Biochemist: The target is a CXXX repeat peptide modification system protein from Bacillota: MSNEKVGIVSEQEKDEILNLYERKTALQELFSSLPCLNNDIAEIELIYEKIVADLGKTTVKLEHWWSEKARKYTWKSSANGSWKIDFNTNEIFLIKVE

The starting binder is an antibody Fv: VH: QVQLQQSGPELVRPGASVKMSCKASGYDFTDEIMHWVKQRPGQALEWIGMIFTESGLSTLNQKFRGKATLNVDKSSNTAYMQLSSLTSEDSAVYYCARLNILKAYWGQGTTLTVSS VL: DIQMTQSPASLSASVGETVTITCRASENINKRLTWYQQKQGKSPQLLVYNANNLAEGVPSRFSGSGSGTQFSLKINSLQPEDFGGYFCQHKSYIRVTFGGGTKLEVK

Predicted structure:
Amino acid sequence: MSNEKVGIVSEQEKDEILNLYERKTALQELFSSLPCLNNDIAEIELIYEKIVADLGKTTVKLEHWWSEKARKYTWKSSANGSWKIDFNTNEIFLIKVE
Amino acid sequence: QVQLQQSGPELVRPGASVKMSCKASGYDFTDEIMHWVKQRPGQALEWIGMIFTESGLSTLNQKFRGKATLNVDKSSNTAYMQLSSLTSEDSAVYYCARLNILKAYWGQGTTLTVSS
Amino acid sequence: DIQMTQSPASLSASVGETVTITCRASENINKRLTWYQQKQGKSPQLLVYNANNLAEGVPSRFSGSGSGTQFSLKINSLQPEDFGGYFCQHKSYIRVTFGGGTKLEVK
Repeated sequence: MSNEKVGIVSEQEKDEILNLYERKTALQELFSSLPCLNNDIAEIELIYEKIVADLGKTTVKLEHWWSEKARKYTWKSSANGSWKIDFNTNEIFLIKVE
Repeated sequence: QVQLQQSGPELVRPGASVKMSCKASGYDFTDEIMHWVKQRPGQALEWIGMIFTESGLSTLNQKFRGKATLNVDKSSNTAYMQLSSLTSEDSAVYYCARLNILKAYWGQGTTLTVSS
Repeated sequence: DIQMTQSPASLSASVGETVTITCRASENINKRLTWYQQKQGKSPQLLVYNANNLAEGVPSRFSGSGSGTQFSLKINSLQPEDFGGYFCQHKSYIRVTFGGGTKLEVK
């Protein structure tokens, strides 16, 4: 596994994607807790539908953010790699699974 | 700048219900989760629950199930909390808050007094 | 649910002294711990996030430390404006837990 710095984003850009990741993780945590909710089946199904809808929208916004910033900053890419952000430094790293 | 403006103080009788509001500005309201927190005089903060402002999907601390109901109105960028079957134990300051791992924004608080 | 145990519940100190407040988590929370200051009648104010990062505008006399289950907030050379309430917070992505709080009073 290799880890190369390929860019840096602004504080505002970092805040945008941080909010999206936190939202995504919150929805995933709520989804994992569904079996533990003491609700009737109809209420659970409604909750599930809302989670899925919001997760879908959040995922689209995350994909858009990554593609927009990659285009804006022309980050180095790799077919077997993905980008990761460091939320303390705003740095973007290319992570290769090798 | 992020601002959370809460509704004014409430004085209500036991057994009644109350609805308080939290108006958000300075950010896209539907992009963030809203939290609600209770603080009785001289006591620790208690987390009531949270709501996804886009969908209205919420979850509550089990202690507040049946007591609190969370709602939003996206057109006015406002979150609401209703408290039902009020008792003196519900007398407290109630905060709305936008909490992230790296940032925290709090409303000014709404004082609720439940008096017979 | 994760429990946060904060100590001491109250603390008396003089201007110029150094004080330390602690929080213990019931399980490993890595660095997901926040410290707040709360003046009487006011909403909480962020001091430290991710255990050891000062929030913007917070004086350097404040510092946070710890990871896992043991966390501390240190205030060097107390100033008159530092007296008030302090508490820790742990947040998962949806659930929030607060410590019991510490009242810091002038001796």

Where does it sit?

Structural biologist: On a mostly helical surface, where Ala26, Leu27 and Leu30 form a hydrophobic patch among charged and polar residues such as Asp15, Asn19, Glu22 and Asp54. Binder residues carry H: for heavy chain or L: for light, target residues have no prefix, and numbering is sequential along each chain. All structures and outcomes here come from computation, not experiment.

Biochemist: What happens with H:Glu32→Gln and L:Tyr93→His together?

Structural biologist: H:Glu32 hydrogen-bonds to Asn19, while L:Tyr93 lies against Glu22, Thr25 and Ala26, its backbone bonding to Glu29. The variant is predicted to bind better and becomes the baseline, the design that later mutations build on. The glutamine only grazes Asn19 and Arg23, the histidine rests on Thr25, Ala26 and Glu29, and H:Thr30 gains hydrogen bonds to Arg23 and Lys61. The first heavy-chain loop may settle more favorably, but neither mutation can be credited alone.

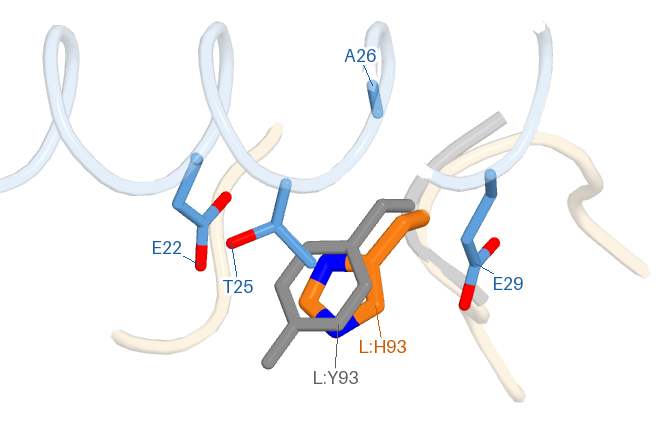
L:Tyr93→His beside Glu22, Thr25, Ala26 and Glu29, with the old side chain gray, the new one orange and target residues blue. In every panel, a dashed line is a polar contact in that particular model; only those that persist from model to model count as bonds in the text.

Biochemist: And H:Leu102→Gln?

Structural biologist: The leucine, in the third heavy-chain loop, touches Lys14, Leu18 and Phe87. Glutamine is predicted to improve binding and joins the baseline. It stays against Leu18 while hydrogen-bonding to Lys14 and the Phe87 backbone, so its amide probably satisfies polar groups that leucine can only cover.

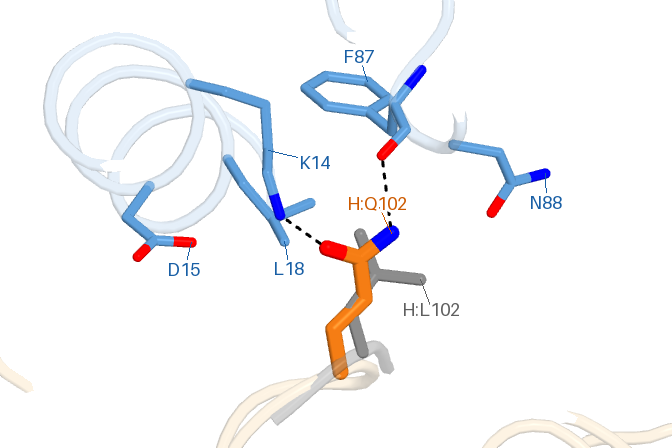
H:Leu102→Gln with Lys14, Leu18 and Phe87.

Biochemist: What about H:Asp31→Val with H:Asn100→Tyr?

Structural biologist: H:Asp31 touches Leu20 and forms a salt bridge with Lys61; H:Asn100 touches Leu18 and hydrogen-bonds to Asn19. Predicted binding is about the same, so neither is kept. Valine meets Leu20 and Lys61 and bonds to Arg23 through its backbone, while tyrosine lies against Asn19 and Glu22. New packing may offset the lost polar interactions.

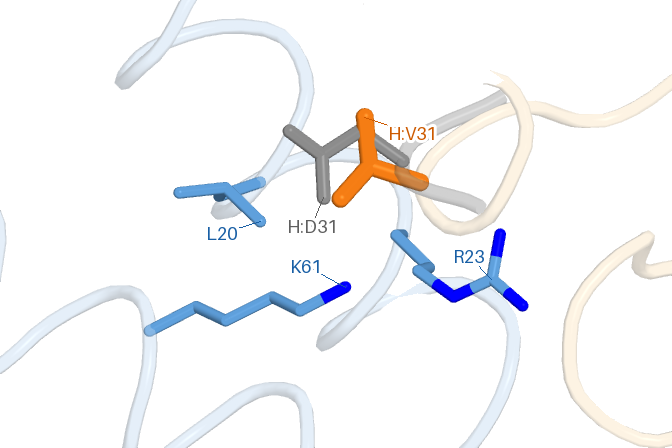
H:Asp31→Val with Leu20, Arg23 and Lys61.

Biochemist: How does L:Ile94→Pro fare?

Structural biologist: This isoleucine, in the third light-chain loop, covers Ala26, Glu29 and Leu30. The variant is a poorer predicted binder and is dropped. Proline merely brushes Glu29, probably because its compact ring cannot reach the hydrophobic patch.

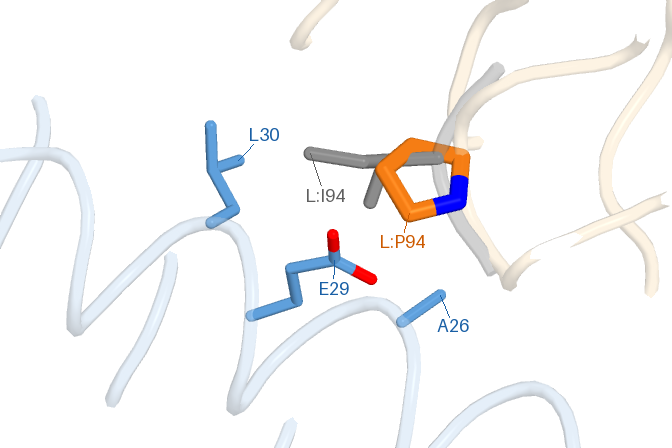
L:Ile94→Pro with Ala26, Glu29 and Leu30.

Biochemist: And H:Ile101→Trp?

Structural biologist: The isoleucine contacts Leu18 and Glu22, and its backbone hydrogen-bonds to Glu22. Predicted binding hardly changes, so the baseline stands. Tryptophan preserves those contacts and adds another bond to Glu22, suggesting room for a large ring but little reward for it.

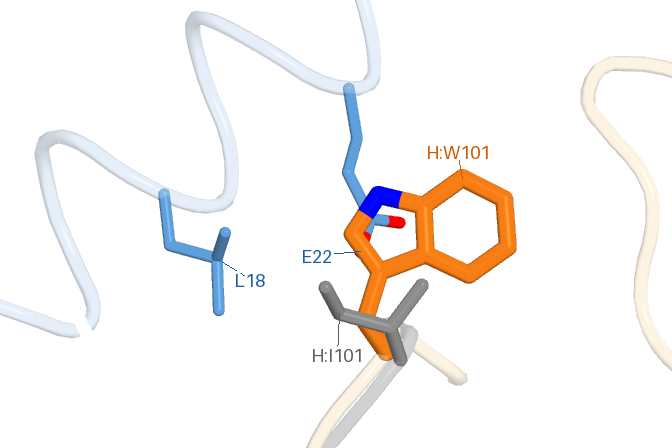
H:Ile101→Trp with Leu18 and Glu22.

Biochemist: What if H:Ile101→Phe accompanies the reversal L:His93→Tyr?

Structural biologist: H:Ile101 again starts on Leu18 and Glu22, and L:His93 on Thr25, Ala26 and Glu29. The variant is predicted to bind about equally well and is not adopted. Phenylalanine holds Glu22 but leaves Leu18, and tyrosine adds Glu22 to histidine's contacts. Either ring may suit L:93, although the two mutations could mask each other.

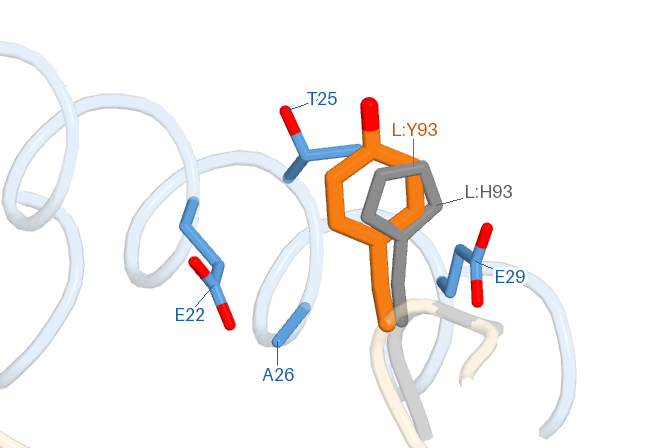
L:His93→Tyr with Glu22, Thr25, Ala26 and Glu29.

Biochemist: What does H:Thr53→Pro do?

Structural biologist: The threonine, in the second heavy-chain loop, only skims Arg23. Proline gives a better predicted binder and enters the baseline. It has no persistent target contact, so direct interactions do not explain the gain. It may stiffen the loop favorably: nearby H:Ser55 gains a backbone hydrogen bond to Asp54. Farther along, H:Asp28 forms a salt bridge with Lys61.

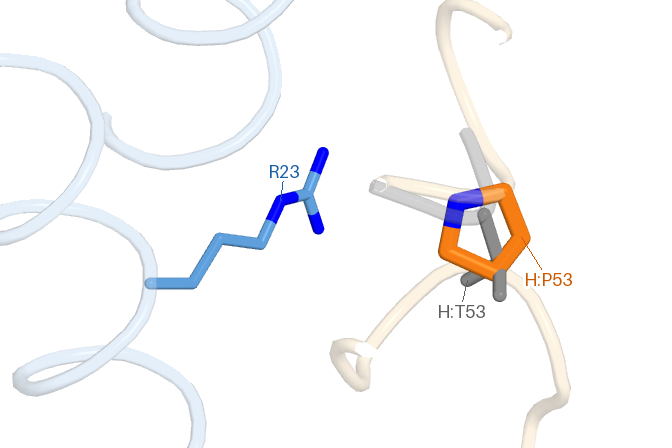
H:Thr53→Pro with Arg23.

Biochemist: And H:Thr59→Lys together with H:Ile101→Ser?

Structural biologist: H:Thr59 leans on Leu30, and H:Ile101 on Leu18 and Glu22. Predicted binding stays level, and both original residues remain. Lysine still reaches Leu30, while serine trades packing for another hydrogen bond to Glu22. The backbone bond to Glu22 survives with every residue tried at H:101, which may explain that position's tolerance.

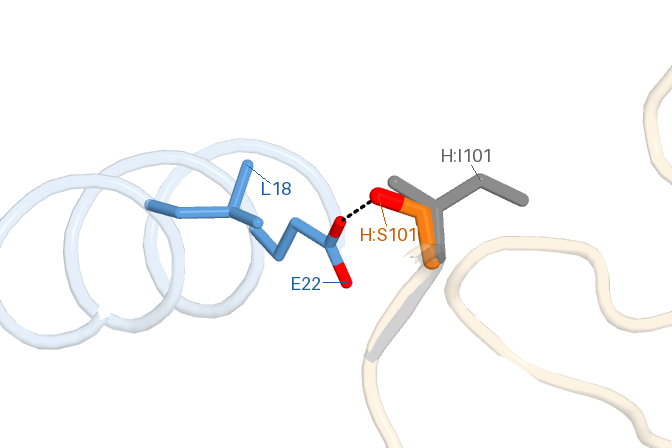
H:Ile101→Ser with Leu18 and Glu22.

Biochemist: How about H:Arg98→Tyr?

Structural biologist: The arginine forms a salt bridge with Asp15. Tyrosine is predicted to impair binding and is set aside. It hydrogen-bonds to Asn19 instead, while H:Asp28 loses its bridge to Lys61 and H:Asp31 its packing against Leu20 and Lys61. The cost could come from accommodating the bulky ring, and need not come from losing the charge.

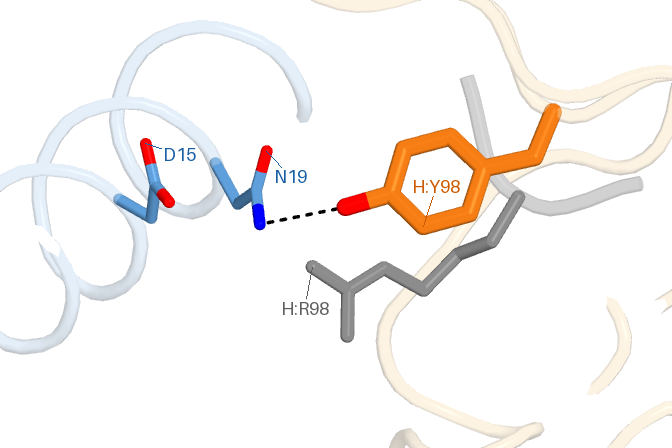
H:Arg98→Tyr with Asp15 and Asn19.

Biochemist: And H:Gln102→Trp?

Structural biologist: The glutamine bonds to Lys14 and the Phe87 backbone while touching Leu18. With tryptophan the Fv is predicted to bind worse, so glutamine stays. The ring contacts Leu18 and Phe87 but makes neither hydrogen bond, and neighboring H:Ile101 loses its packing. As with leucine, hydrophobic contact seems an inadequate substitute for the amide.

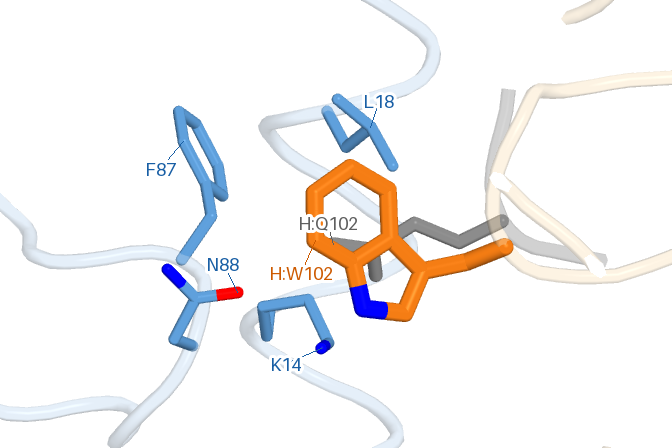
H:Gln102→Trp with Lys14, Leu18, Phe87 and Asn88.

Biochemist: What comes of H:Phe52→Tyr?

Structural biologist: The phenylalanine nestles against Arg23, Ala26, Leu27 and Leu30. This variant is a poorer predicted binder and is not kept. Tyrosine retains Arg23 and Leu27 but loses Ala26 and Leu30. Burying a hydroxyl without a partner is costly, which probably pushes the ring off part of the patch.

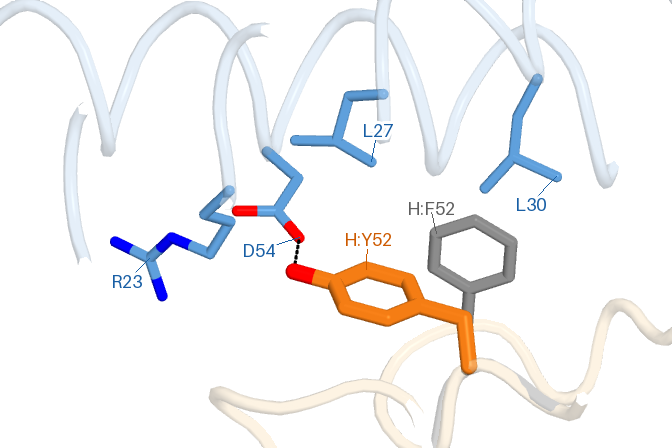
H:Phe52→Tyr with Arg23, Leu27, Leu30 and Asp54, the old binder superimposed on the new pose.

Biochemist: What about H:Asn100→Tyr paired with L:Ile94→Phe?

Structural biologist: In this baseline H:Asn100 hydrogen-bonds to Asp15 and Asn19 and touches Leu18, while L:Ile94 covers Ala26 and Leu30. The variant is predicted to bind far worse and is discarded. Tyrosine keeps only Asn19, and phenylalanine contacts Glu29 and Leu30, leaving Ala26. The same tyrosine is tolerated in the earlier pair, which casts suspicion on phenylalanine, but both partner mutation and baseline differ, so the blame remains uncertain.

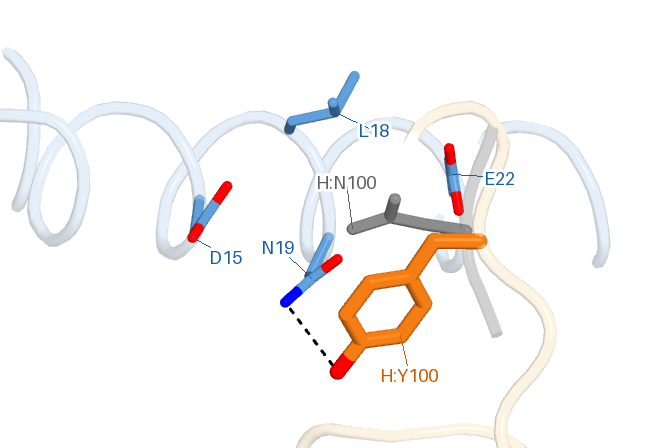
H:Asn100→Tyr with Asp15, Leu18, Asn19 and Glu22.

Biochemist: And H:Asn100→Glu with H:Gln102→Phe?

Structural biologist: The two amides hydrogen-bond to the target, H:Asn100 to Asp15 and Asn19, and H:Gln102 to Lys14 and the Phe87 backbone. Replacing them is predicted to impair binding severely, so the baseline holds. Glutamate finds no lasting contact, and phenylalanine touches only Leu18. Losing those bonds probably hurts, and Asp15 and Glu22 may repel the new carboxylate, though the mutations' shares cannot be separated.

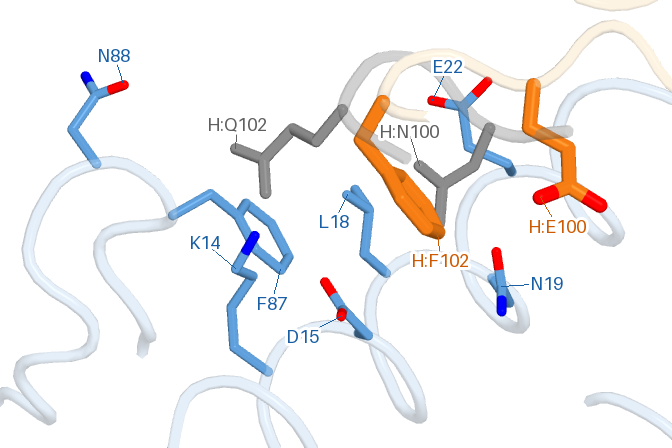
H:Asn100→Glu and H:Gln102→Phe with Lys14, Asp15, Leu18, Asn19, Glu22 and Phe87.

Biochemist: How does H:Arg98→His fare?

Structural biologist: Here too the arginine starts out paired with Asp15. Predicted binding is essentially unchanged, and arginine is retained. Histidine makes no stable target contact, so the salt bridge looks dispensable. That suggests tyrosine's penalty at this position comes from its size or shape.

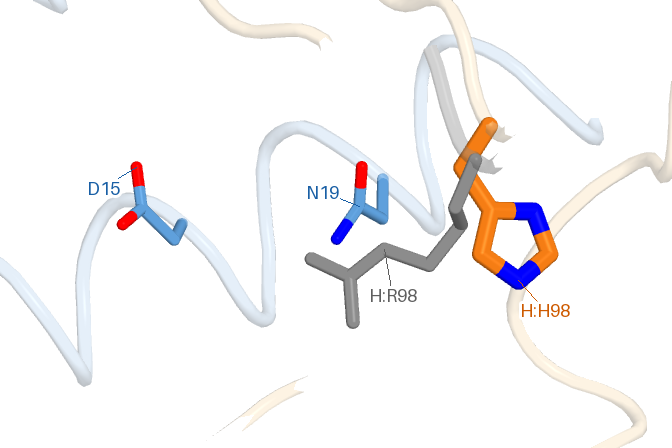
H:Arg98→His with Asp15 and Asn19.

Biochemist: And L:Asn53→Lys?

Structural biologist: This asparagine, in the second light-chain loop, has no consistent contact with the target. The variant is a comparable predicted binder and is not carried forward. Lysine reaches Asn88, but that peripheral touch apparently adds little.

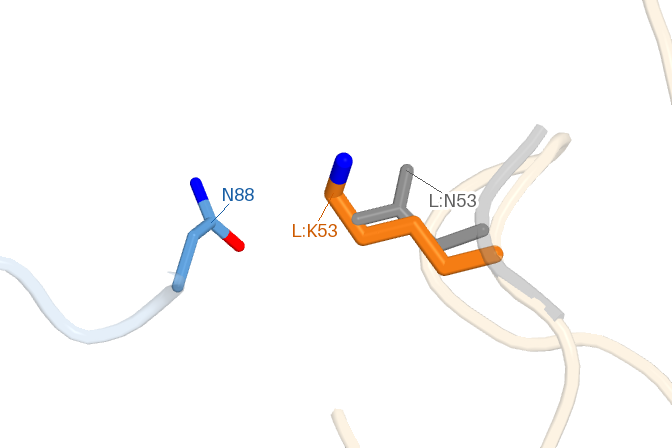
L:Asn53→Lys with Asn88.

Biochemist: What does H:Thr30→Ser do?

Structural biologist: The threonine's backbone hydrogen-bonds to Arg23. Serine makes no real difference to predicted binding, leaving the baseline as it is. It has only glancing contact with Arg23, so that bond probably contributes little.

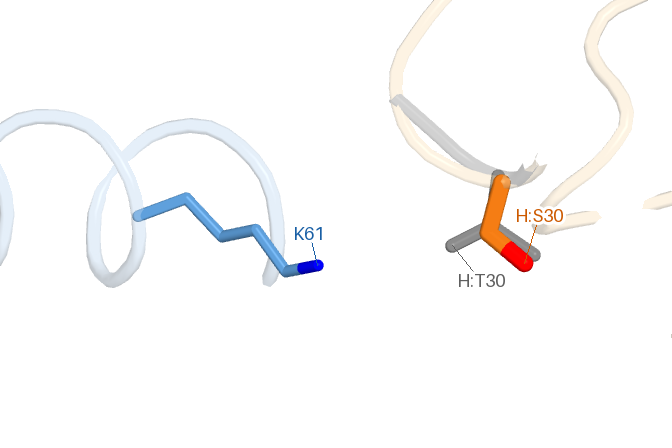
H:Thr30→Ser with Lys61.

Biochemist: How about L:Lys91→Tyr?

Structural biologist: The lysine forms a salt bridge with Glu22. The variant is predicted to bind worse, so lysine stays. Tyrosine scarcely reaches Glu22, and this acidic spot likely prefers a positive partner. H:Asp28 and H:Asp31 also lose contacts, but that happens with several unrelated mutations and says little about this position.

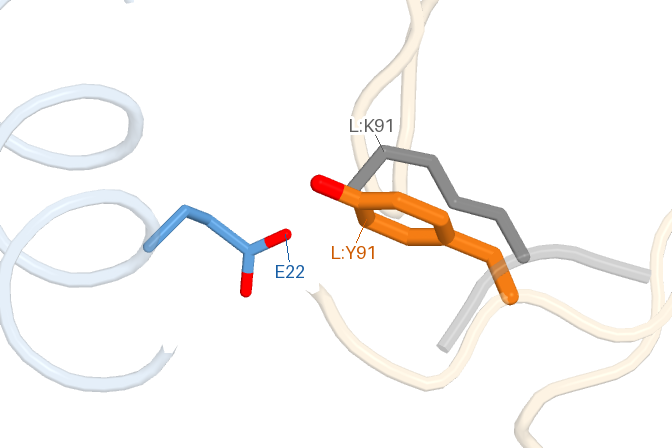
L:Lys91→Tyr with Glu22.

Biochemist: And H:Ser55→Tyr?

Structural biologist: The serine sits against Asp54, hydrogen-bonding through both backbone and side chain. Tyrosine is predicted to impair binding and is left out. It contacts Lys50 and still bonds to Asp54, but the backbone bond disappears and the Fv shifts on the target. A small residue probably lets this loop approach more closely.

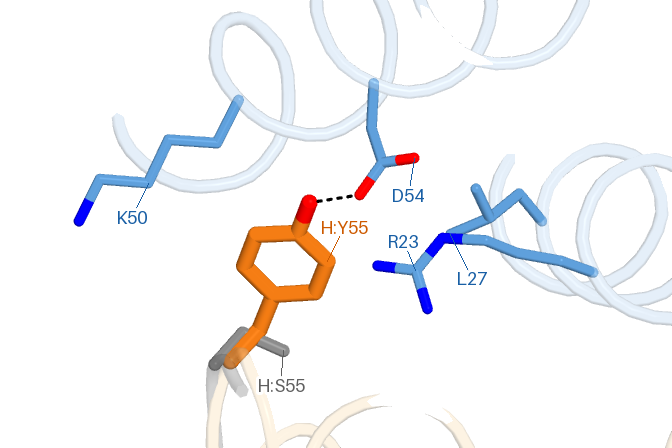
H:Ser55→Tyr with Arg23, Leu27, Lys50 and Asp54, the old binder superimposed on the new pose.

Biochemist: Which design comes out best overall?

Structural biologist: The one carrying H:Glu32→Gln, H:Thr53→Pro, H:Leu102→Gln and L:Tyr93→His. It is predicted to bind far better than the starting Fv, and its interface is modelled with confidence. Its sequence is: VH: QVQLQQSGPELVRPGASVKMSCKASGYDFTDQIMHWVKQRPGQALEWIGMIFPESGLSTLNQKFRGKATLNVDKSSNTAYMQLSSLTSEDSAVYYCARLNIQKAYWGQGTTLTVSS VL: DIQMTQSPASLSASVGETVTITCRASENINKRLTWYQQKQGKSPQLLVYNANNLAEGVPSRFSGSGSGTQFSLKINSLQPEDFGGYFCQHKSHIRVTFGGGTKLEVK

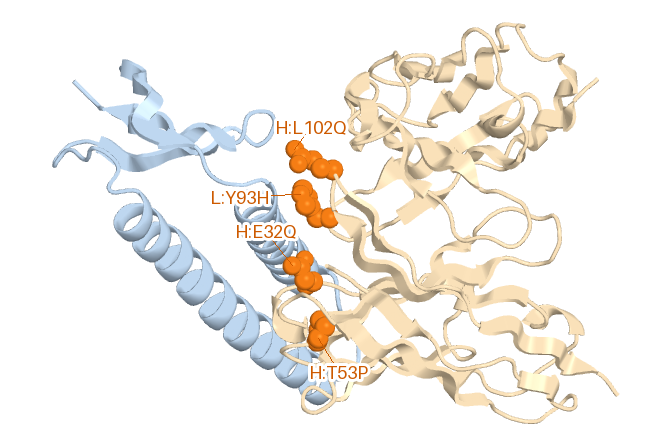
The whole final complex, target pale blue and binder pale orange, with side chains that differ from the start as orange spheres.

Biochemist: So what does this target want from a binder?

Structural biologist: The predictions favor well-fitted nonpolar side chains on the patch around Ala26 and Leu30, namely phenylalanine at H:52 and isoleucine at L:94. Beyond it they favor matched polar partners: glutamine at H:102 for Lys14 and the Phe87 backbone, lysine at L:91 for Glu22, and a small serine at H:55 for Asp54, with proline at H:53 probably shaping that loop. Asparagine at H:100 appears to suit Asp15 and Asn19, though it is never changed alone, and H:Gln32 and L:His93 are supported only as a pair.

H:101 accepts varied side chains while its backbone holds Glu22, and extra contact there or at L:53 brings no predicted gain. The predictions argue against a hydroxyl on the H:52 ring, proline at L:94, tryptophan at H:102, and tyrosine at H:55, H:98 or L:91. More tentatively, they disfavor phenylalanine at L:94 or H:102, and a negative charge at H:100, close to Asp15 and Glu22.